# Reshaping a nanobody against an ABC transporter subunit

The target was the ATP-binding protein of an ABC transporter from Desulfurellales, or possibly one domain of it. The site spanned helices, strands and loops, mixing exposed hydrophobic side chains with charged ones.

Target sequence: MILSASNIKKSFKSGKSETLVLNNINFNVEEGQMVAIMGVSGSGKSTLLHILGLLDEPDSGDVYFSGEKINFTDKKNLALLRNANIGFVFQFYSLINELSVLENVLLPTMINGIIKIDYAKELLLRVGINQEFFNKRSYNLSGGEKQRVAIARALINNPKVIITDEPTSNIDENNAKLLMSLLRDLQQSFNTTVVISTHSNKIARFCDTTYFLSEGVLTNEDNS

The binder was a 126-residue nanobody that began as: QVQLVESGGGLVQAGGSLRLSCAASGNFDELKIMGWYRQTPGSQRELVATIVLSDDLSAGNTNYVDSVKGRFTISGDNAKNTVYLQMSSLKPEDTAVYYCNLELVPYDTGLRTHYWGQGTQVTVSS

The two are predicted to dock like this:
């Protein structure tokens, strides 16, 4: 298993109450799989993806990456591990408006100091961004184009895993289908592992396996 | 604790100049974006200018609101976590509270956090 999680619990406090968002989650994904986590808004999908992406610490339980247990208290080592092994695609792109398209794609290379300008341009062309856009600011792009840039950024360090949180929910259906086809082609070409959150059955059908998150519980079957 | 120390505001006649500065305390491993926003009573806080503080990225990637282009210049010193706003050809409509902002952006995710100064008053008299 390239990524696994055991007995994950996560709660959030709201005033005097506490809401259990993830209740004893067990998750495994093998290298080279493309898997979907389906659920309604508020089911805990983003919370689970943030833990699997090493962005947030669980209240209890363990995360394993390539068979090694993650130490969430060693923040510097955690950031290095994340930077080398995990790419991110978020619902709202997380592109930096002050940076060019090319600079956004290069951003993850700044941690290790190995700047990959030619590779970044190659990735941008591969995701369908013409070179006329490389030096332009990202705010001039469509939502579909922004996600294509975000995918190129996610790939720049040749990650073993890509975590995608609702990657198509702000994109029209035709462009969402094209983006998912692109993501599948890239997953196969790079032999990367992709974990996708979505509320759409149409998006989940692009994946090899679908898991369902309902009321903090993850299953292989739709229990709703 | 991140603290932002602003200076340089005040009263100036129309056509005049002011220079704002802001220094952020702390050591940061993230990408730093610093700048100013301004607010008049009854309005939302609006972007004035921002700059990327980096030795490795293109020189001084900046962003300006259209109303200040050609009149305001933002610059920075990455080593000192400091940003400067040179305001020239000031107009009465530039009168506002100017807030320093620091945005920390992790290189791997682009998920960012904002920190705000307490604001400095700029008043442009006719």
């Amino acid at each position: 298993m390239i990524l696994s999680a055991s007995n994950i619990k996560k709660s959030f406090k709201s005033g005097k109450s506490e809401t259990l968002v993830l209740n004893n989650i067990n998750f495994n994904v093998e290298e080279g799989q493309m898997v979907a986590i389906m659920g309604v808004s508020g089911s805990g999908k983003s919370t689970l993806l943030h833990i699997l992406g090493l962005l947030d610490e669980p209240d209890s339980g363990d995360v394993y990456f390539s068979g090694e247990k993650i130490n969430f208290t060693d923040k510097k080592n955690l950031a290095l591990l994340r930077n080398a092994n995990i790419g991110f695609v978020f619902q709202f792109y997380s592109l930096i408006n002050e940076l060019s398209v090319l600079e956004n794609v290069l951003l993850p290379t700044m941690i290790n100091g190995i700047i990959k300008i030619d590779y970044a341009k190659e990735l941008l062309l591969r995701v369908g961004i013409n070179q006329e856009f490389f030096n332009k600011r990202s705010y001039n792009l469509s939502g579909g184009e922004k996600q294509r840039v975000a995918i190129a950024r996610a790939l720049i360090n040749n990650p073993k895993v890509i975590i995608t949180d609702e990657p198509t929910s702000n994109i029209d259906e035709n462009n969402a289908k094209l983006l998912m086809s692109l993501l599948r082609d890239l997953q196969q070409s790079f032999n990367t592992t992709v974990v996708i959150s979505t509320h759409s059955n149409k998006i989940a059908r692009f994946c090899d396996t679908t898991y369902f998150l309902s009321e903090g519980v993850l299953t292989n079957e739709d229990n709703s | 604790q991140v603290q932002l120390v602003e200076s340089g505001g005040g009263l100036v006649q129309a056509g005049g100049s002011l220079r704002l500065s802001c220094a952020a305390s702390g050591n940061f491993d993230e990408l730093k974006i610093m700048g100013w926003y301004r607010q008049t009573p009854g309005s939302q806080r609006e972007l004035v200018a921002t700059i990327v503080l980096s030795d490795d990225l293109s020189a001084g990637n900046t962003n300006y609101v259209d109303s200040v282009k050609g009149r305001f210049t933002i610059s920075g010193d990455n080593a000192k976590n400091t940003v400067y706003l040179q305001m020239s050809s000031l107009k009465p409509e530039d009168t506002a509270v100017y807030y320093c902002n620091l945005e920390l952006v992790p290189y791997d995710t682009g998920l960012r956090t904002h920190y705000w100064g307490q604001g400095t008053q700029v008043t442009v008299s006719s």

All structures and binding effects here were computed, and none was tested experimentally. Numbering runs sequentially along each chain, not by an antibody scheme. Each candidate made one swap in the best design so far, the incumbent, and was compared with it.

## CDR3 and the hydrophobic surface

The predicted verdict on Asp108Tyr was reduced binding. In CDR3, the binder's third recognition loop, Asp108 had formed a salt bridge with target Arg82 and rested against Asn83. Tyrosine lay against target Leu55, Arg82 and Phe88 instead, while binder Leu111 and Arg112 lost packing contacts. The ring probably could not repay the lost charge pair and the disturbance nearby.

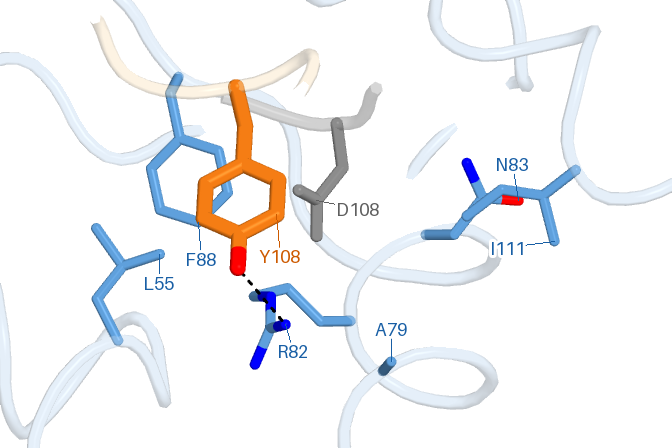
Asp108Tyr, with the old side chain in gray, the new in orange, and target residues including Leu55, Arg82 and Phe88 in blue. Each close-up shows one of several predicted models, with close polar atoms joined by dashes; the discussion ignores those that don't recur across predictions.

The modelled consequence of Leu111Gln was preserved binding. Glutamine leaned on target Phe90 as leucine had, although a few contacts elsewhere dropped away, including binder Thr50's hydrogen bond to target Glu98. This CDR3 position seemed to tolerate a polar tip, but the incumbent stayed.

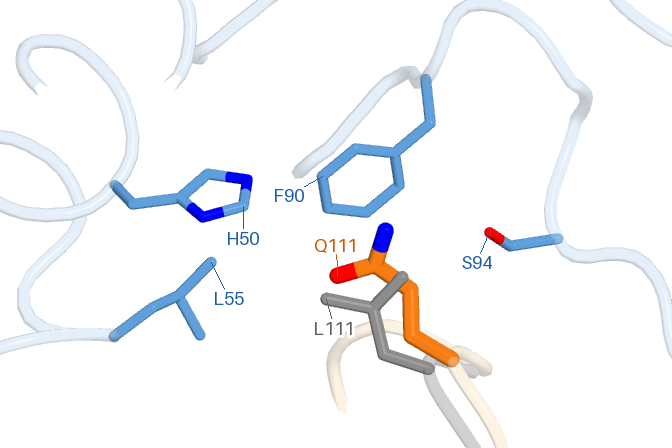
Leu111Gln beside target His50, Leu55, Phe90 and Ser94.

Tyr107His was flagged as a possible no-op for predicted affinity. Binder Tyr107 lay against a helical patch of target Leu107, Met110 and Ile111, and histidine reached the same residues. A smaller ring apparently served about as well, and tyrosine was retained.

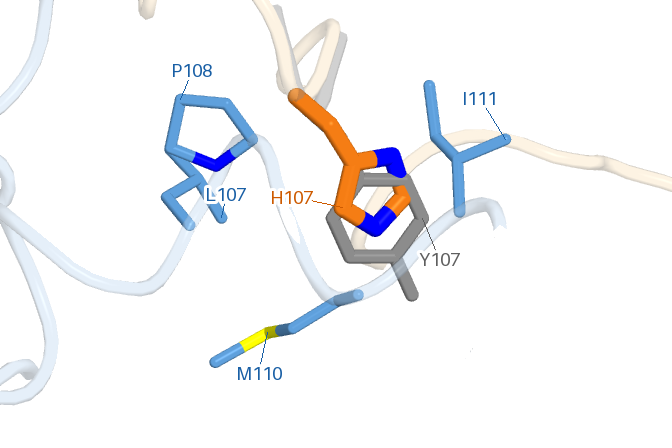
Tyr107His against target Leu107, Pro108, Met110 and Ile111.

For Tyr107Leu, the computed verdict was reduced binding. Leucine met the same patch as tyrosine, though binder Asn61 lost its hydrogen bond to target Glu103. Since histidine had been tolerated, a flat ring may have mattered more here than hydrophobicity alone.

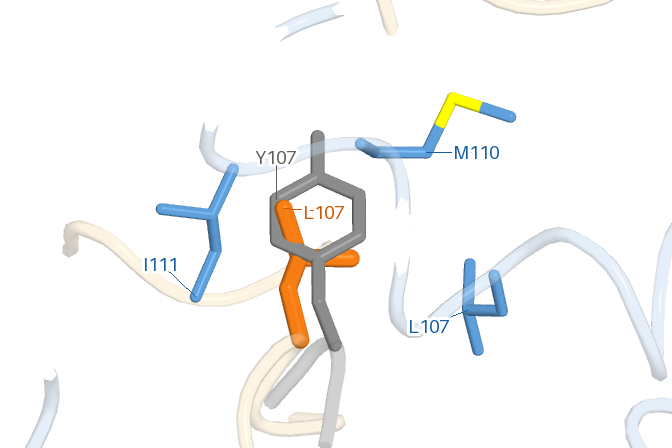
Tyr107Leu against target Leu107, Met110 and Ile111.

## CDR2 along the target helix

The expected consequence of Leu57His was preserved binding. Binder Leu57 had touched target Glu103 and Met110, whereas histidine kept only Glu103. That contact with methionine seemed dispensable, but the candidate did not displace the incumbent.

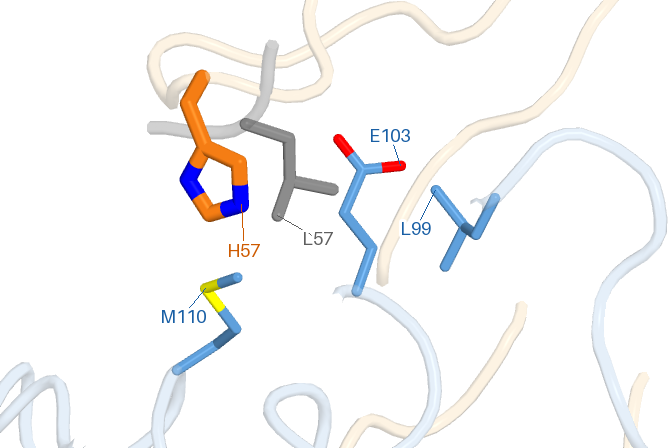
Leu57His near target Leu99, Glu103 and Met110.

Ser58Val was flagged for a possible gain in predicted affinity, and it became the incumbent. Binder Ser58 had made a hydrogen bond to target Glu103. Valine gave that up and nestled against target Leu99, Glu103 and Met110. An exposed hydrogen bond competes with water, so covering these largely nonpolar neighbors was plausibly the better bargain.

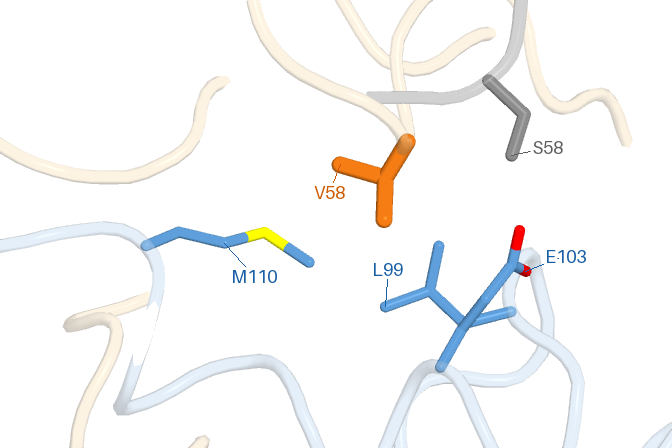
Ser58Val, with the old binder laid onto the new pose, beside target Leu99, Glu103 and Met110.

## Around target Glu98

The modelled verdict on the binder swap Glu103Arg was improved binding. The original CDR3 glutamate had sat close to target Glu98, bringing negative charges together. Arginine replaced that likely repulsion with a salt bridge, and binder Arg112 also gained contact with target Ser94. The swap was carried forward alongside Val58.

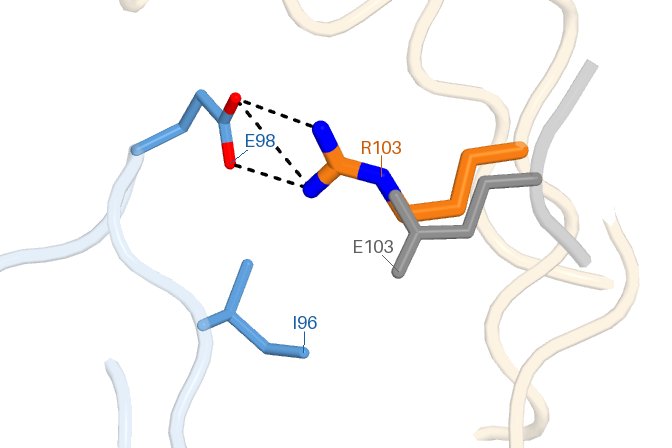
Binder Glu103Arg beside target Ile96 and Glu98.

The predicted consequence of Val52Ala was greatly weakened binding. Val52, in the binder's CDR2, had pressed against target Glu98, but alanine only grazed Glu98 and Leu99. Binder Arg112 also lost its packing against target Ser94. Trimming the valine probably left a gap where the binder had fitted closely around the glutamate.

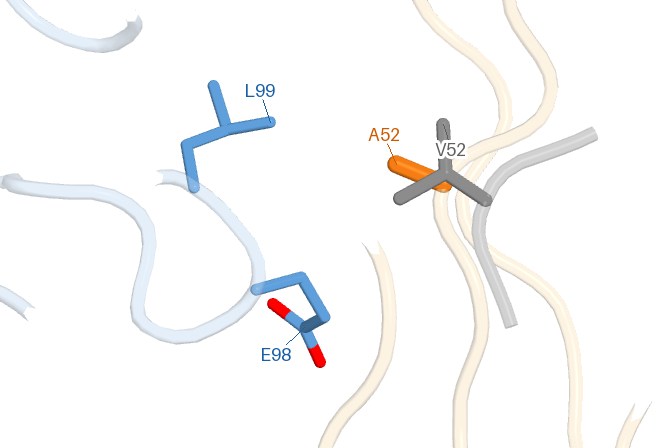
Val52Ala next to target Glu98 and Leu99.

## CDR1 near target Lys76

Asp29Asn was flagged as possibly neutral for computed affinity. Binder Asp29 had only brushed target Lys76, and asparagine found no lasting partner. In CDR3, Thr109 picked up target Phe90 while Arg112 lost its packing against target Ser94. The charge at position 29 seemed to contribute little.

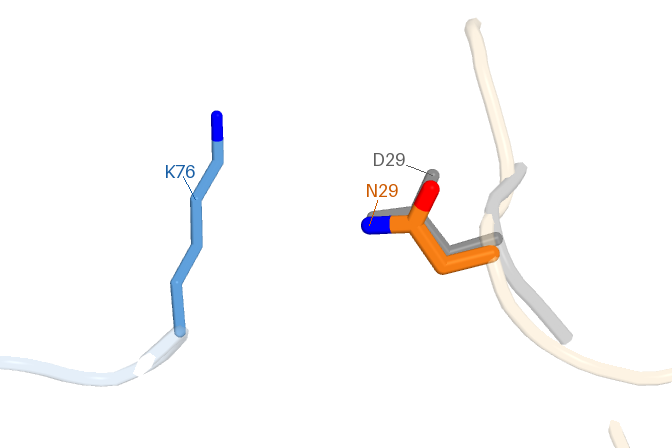
Asp29Asn near target Lys76.

The predicted verdict on Asp29Ser was unchanged binding. Serine likewise gave up the faint contact with target Lys76, and CDR3 contacts shuffled again. Both results suggested that this position lay outside the working interface, and aspartate stayed.

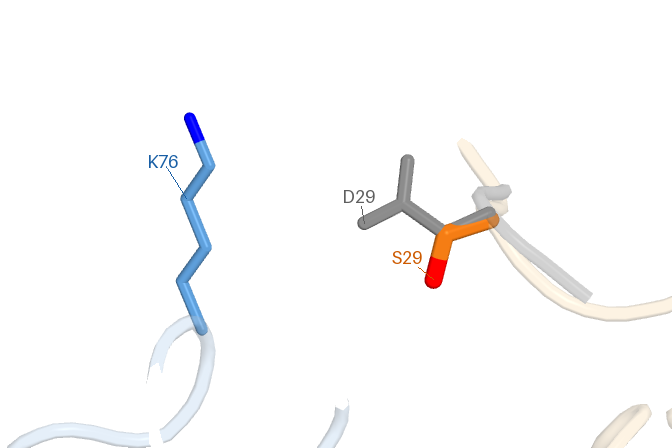
Asp29Ser near target Lys76.

## Loop positions near the helical patch

The computed consequence of Pro106Ala was strengthened binding, and this candidate became the incumbent. Binder Pro106 had made no consistent contact, and alanine merely skimmed target Leu107. Further along CDR3, however, Thr109 gained packing against target Phe90 and a hydrogen bond from its own backbone to target Arg153. Binder Asp108 let go of target Asn83, and binder Arg112 of target Ser94. Proline restricts the backbone, so removing it may have let the loop settle more favorably.

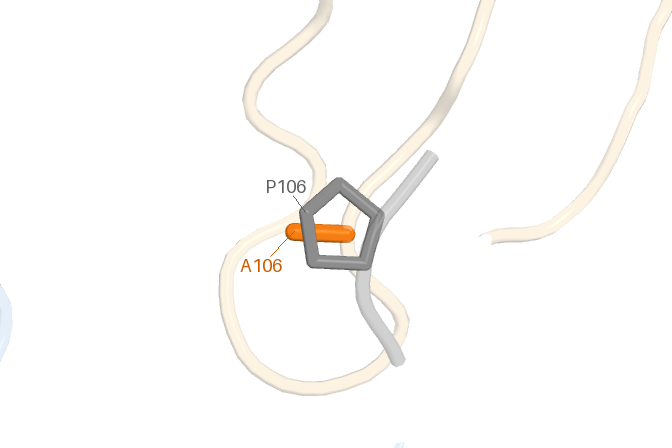
Pro106Ala, with no target residue close enough to be drawn.

Asp56Arg was flagged as a possible no-op for modelled affinity. Asp56, in the binder's CDR2, had scarcely reached target Met110, and arginine held no stable contact. With no charged partner engaged, even reversing the charge apparently mattered little, and the swap was not kept.

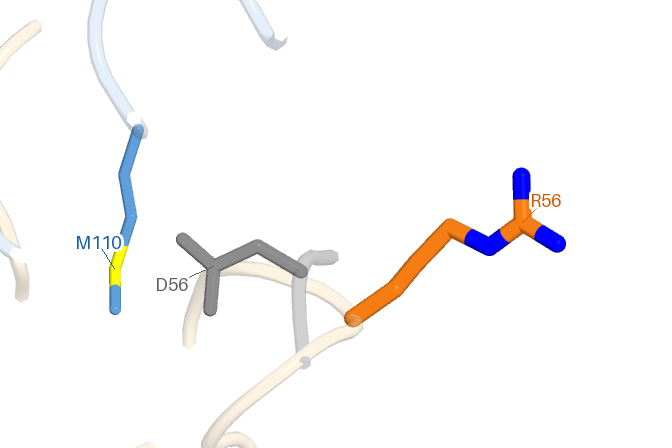
Asp56Arg near target Met110.

## Charges facing target Glu98

The computed verdict on Ile33Arg was sharply reduced binding. Ile33, in the binder's CDR1, had rested against target Glu98. Arginine kept that contact and added a salt bridge, but binder Asn61 lost its hydrogen bond to the Glu98 backbone. Binder Arg103 already paired with this glutamate, so another bulky cation may have crowded the site for little electrostatic return.

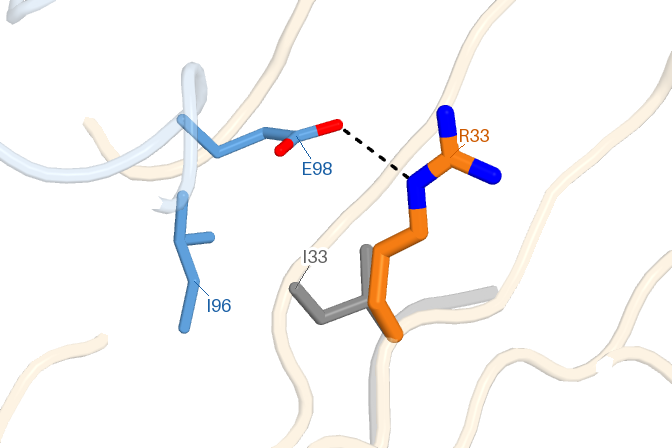
Ile33Arg beside target Ile96 and Glu98.

The expected consequence of the binder reversion Arg103Glu was weakened binding. The salt bridge with target Glu98 gave way to neighboring negative charges again, and a new contact between binder Arg112 and target Ile96 evidently did not compensate. Swaps in both directions thus supported charge pairing here, and arginine remained.

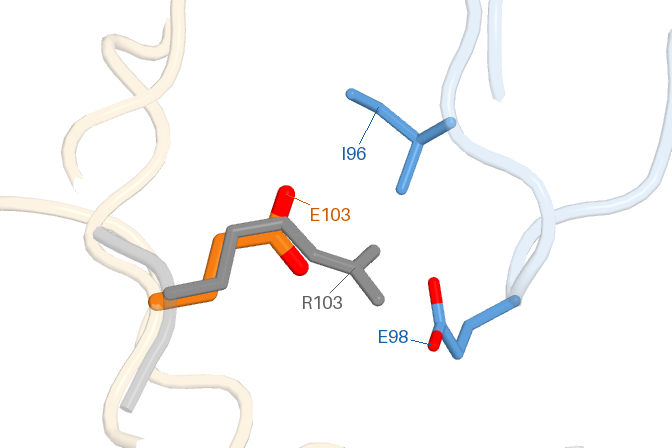
Binder Arg103Glu beside target Ile96 and Glu98.

## Along CDR3

Tyr107Ile was flagged for a possible large loss of predicted affinity. Like tyrosine, isoleucine touched target Leu107, Met110 and Ile111, but binder Thr109 lost its backbone hydrogen bond to target Arg153. Together with the leucine and histidine candidates, this suggested that a flat ring seated the loop in a way that branched aliphatic side chains could not.

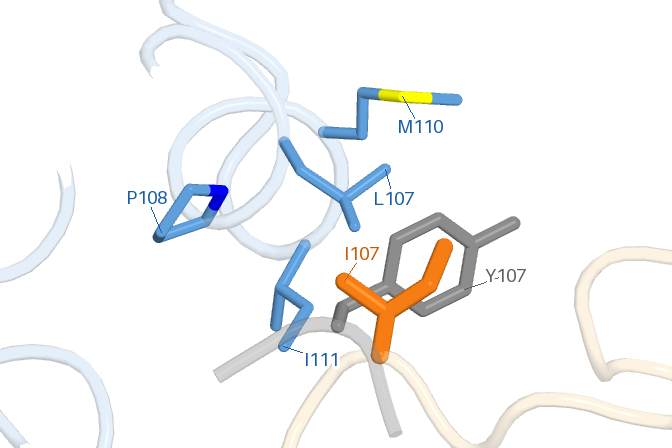
Tyr107Ile against target Leu107, Pro108, Met110 and Ile111.

The modelled verdict on Arg112His was unchanged binding. In the starting design, binder Arg112 had hydrogen-bonded to the backbone of target Leu95, but in the incumbent it hardly reached that residue. Histidine made no persistent contact. There was probably little left to lose, and the incumbent stood.

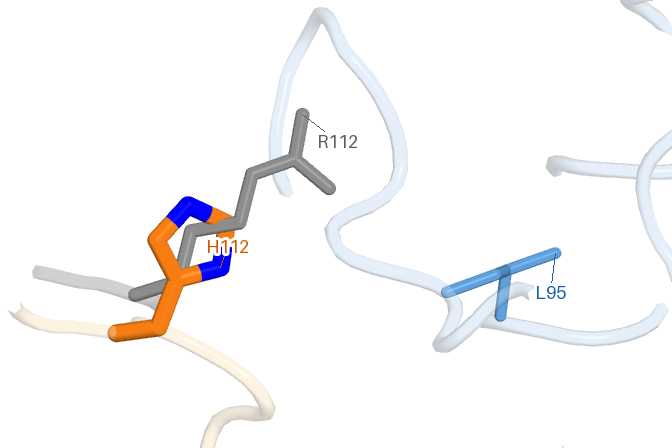
Arg112His near target Leu95.

## The whole interface

The best design carried Ser58Val, Glu103Arg and Pro106Ala. It was predicted to bind far better than the start, with a confidently modelled interface.

Final sequence: QVQLVESGGGLVQAGGSLRLSCAASGNFDELKIMGWYRQTPGSQRELVATIVLSDDLVAGNTNYVDSVKGRFTISGDNAKNTVYLQMSSLKPEDTAVYYCNLRLVAYDTGLRTHYWGQGTQVTVSS

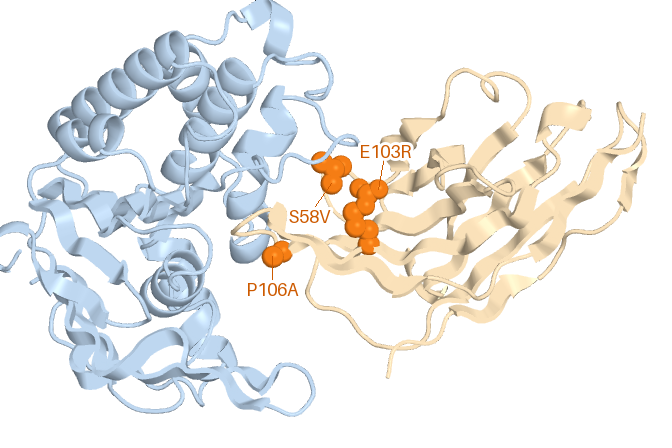
The final complex, with the target in pale blue, the binder in pale orange and the side chains that differ from the start as orange spheres.

The predictions favored a binder that fitted closely around target Glu98, with Ile33 and Val52 supplying nonpolar packing and Arg103 the opposite charge. Binder Thr50 and Asn61 added hydrogen bonds there, though neither was varied. Toward target Met110 and its neighbors, they favored a compact hydrophobic side chain at binder position 58 and an aromatic ring, tyrosine or histidine, at 107.

Elsewhere in CDR3, the models preferred aspartate to tyrosine at 108, opposite target Arg82. They also preferred alanine to proline at 106, perhaps because it helped binder Thr109 reach target Phe90 and Arg153. Binder positions 29, 56, 57, 111 and 112 tolerated the swaps tried without benefiting.

The predictions argued against a negative charge at binder position 103, and against trading away the salt bridge at 108 or the ring at 107. The largest predicted losses came from shrinking Val52 to alanine, adding arginine at 33 and placing isoleucine at 107.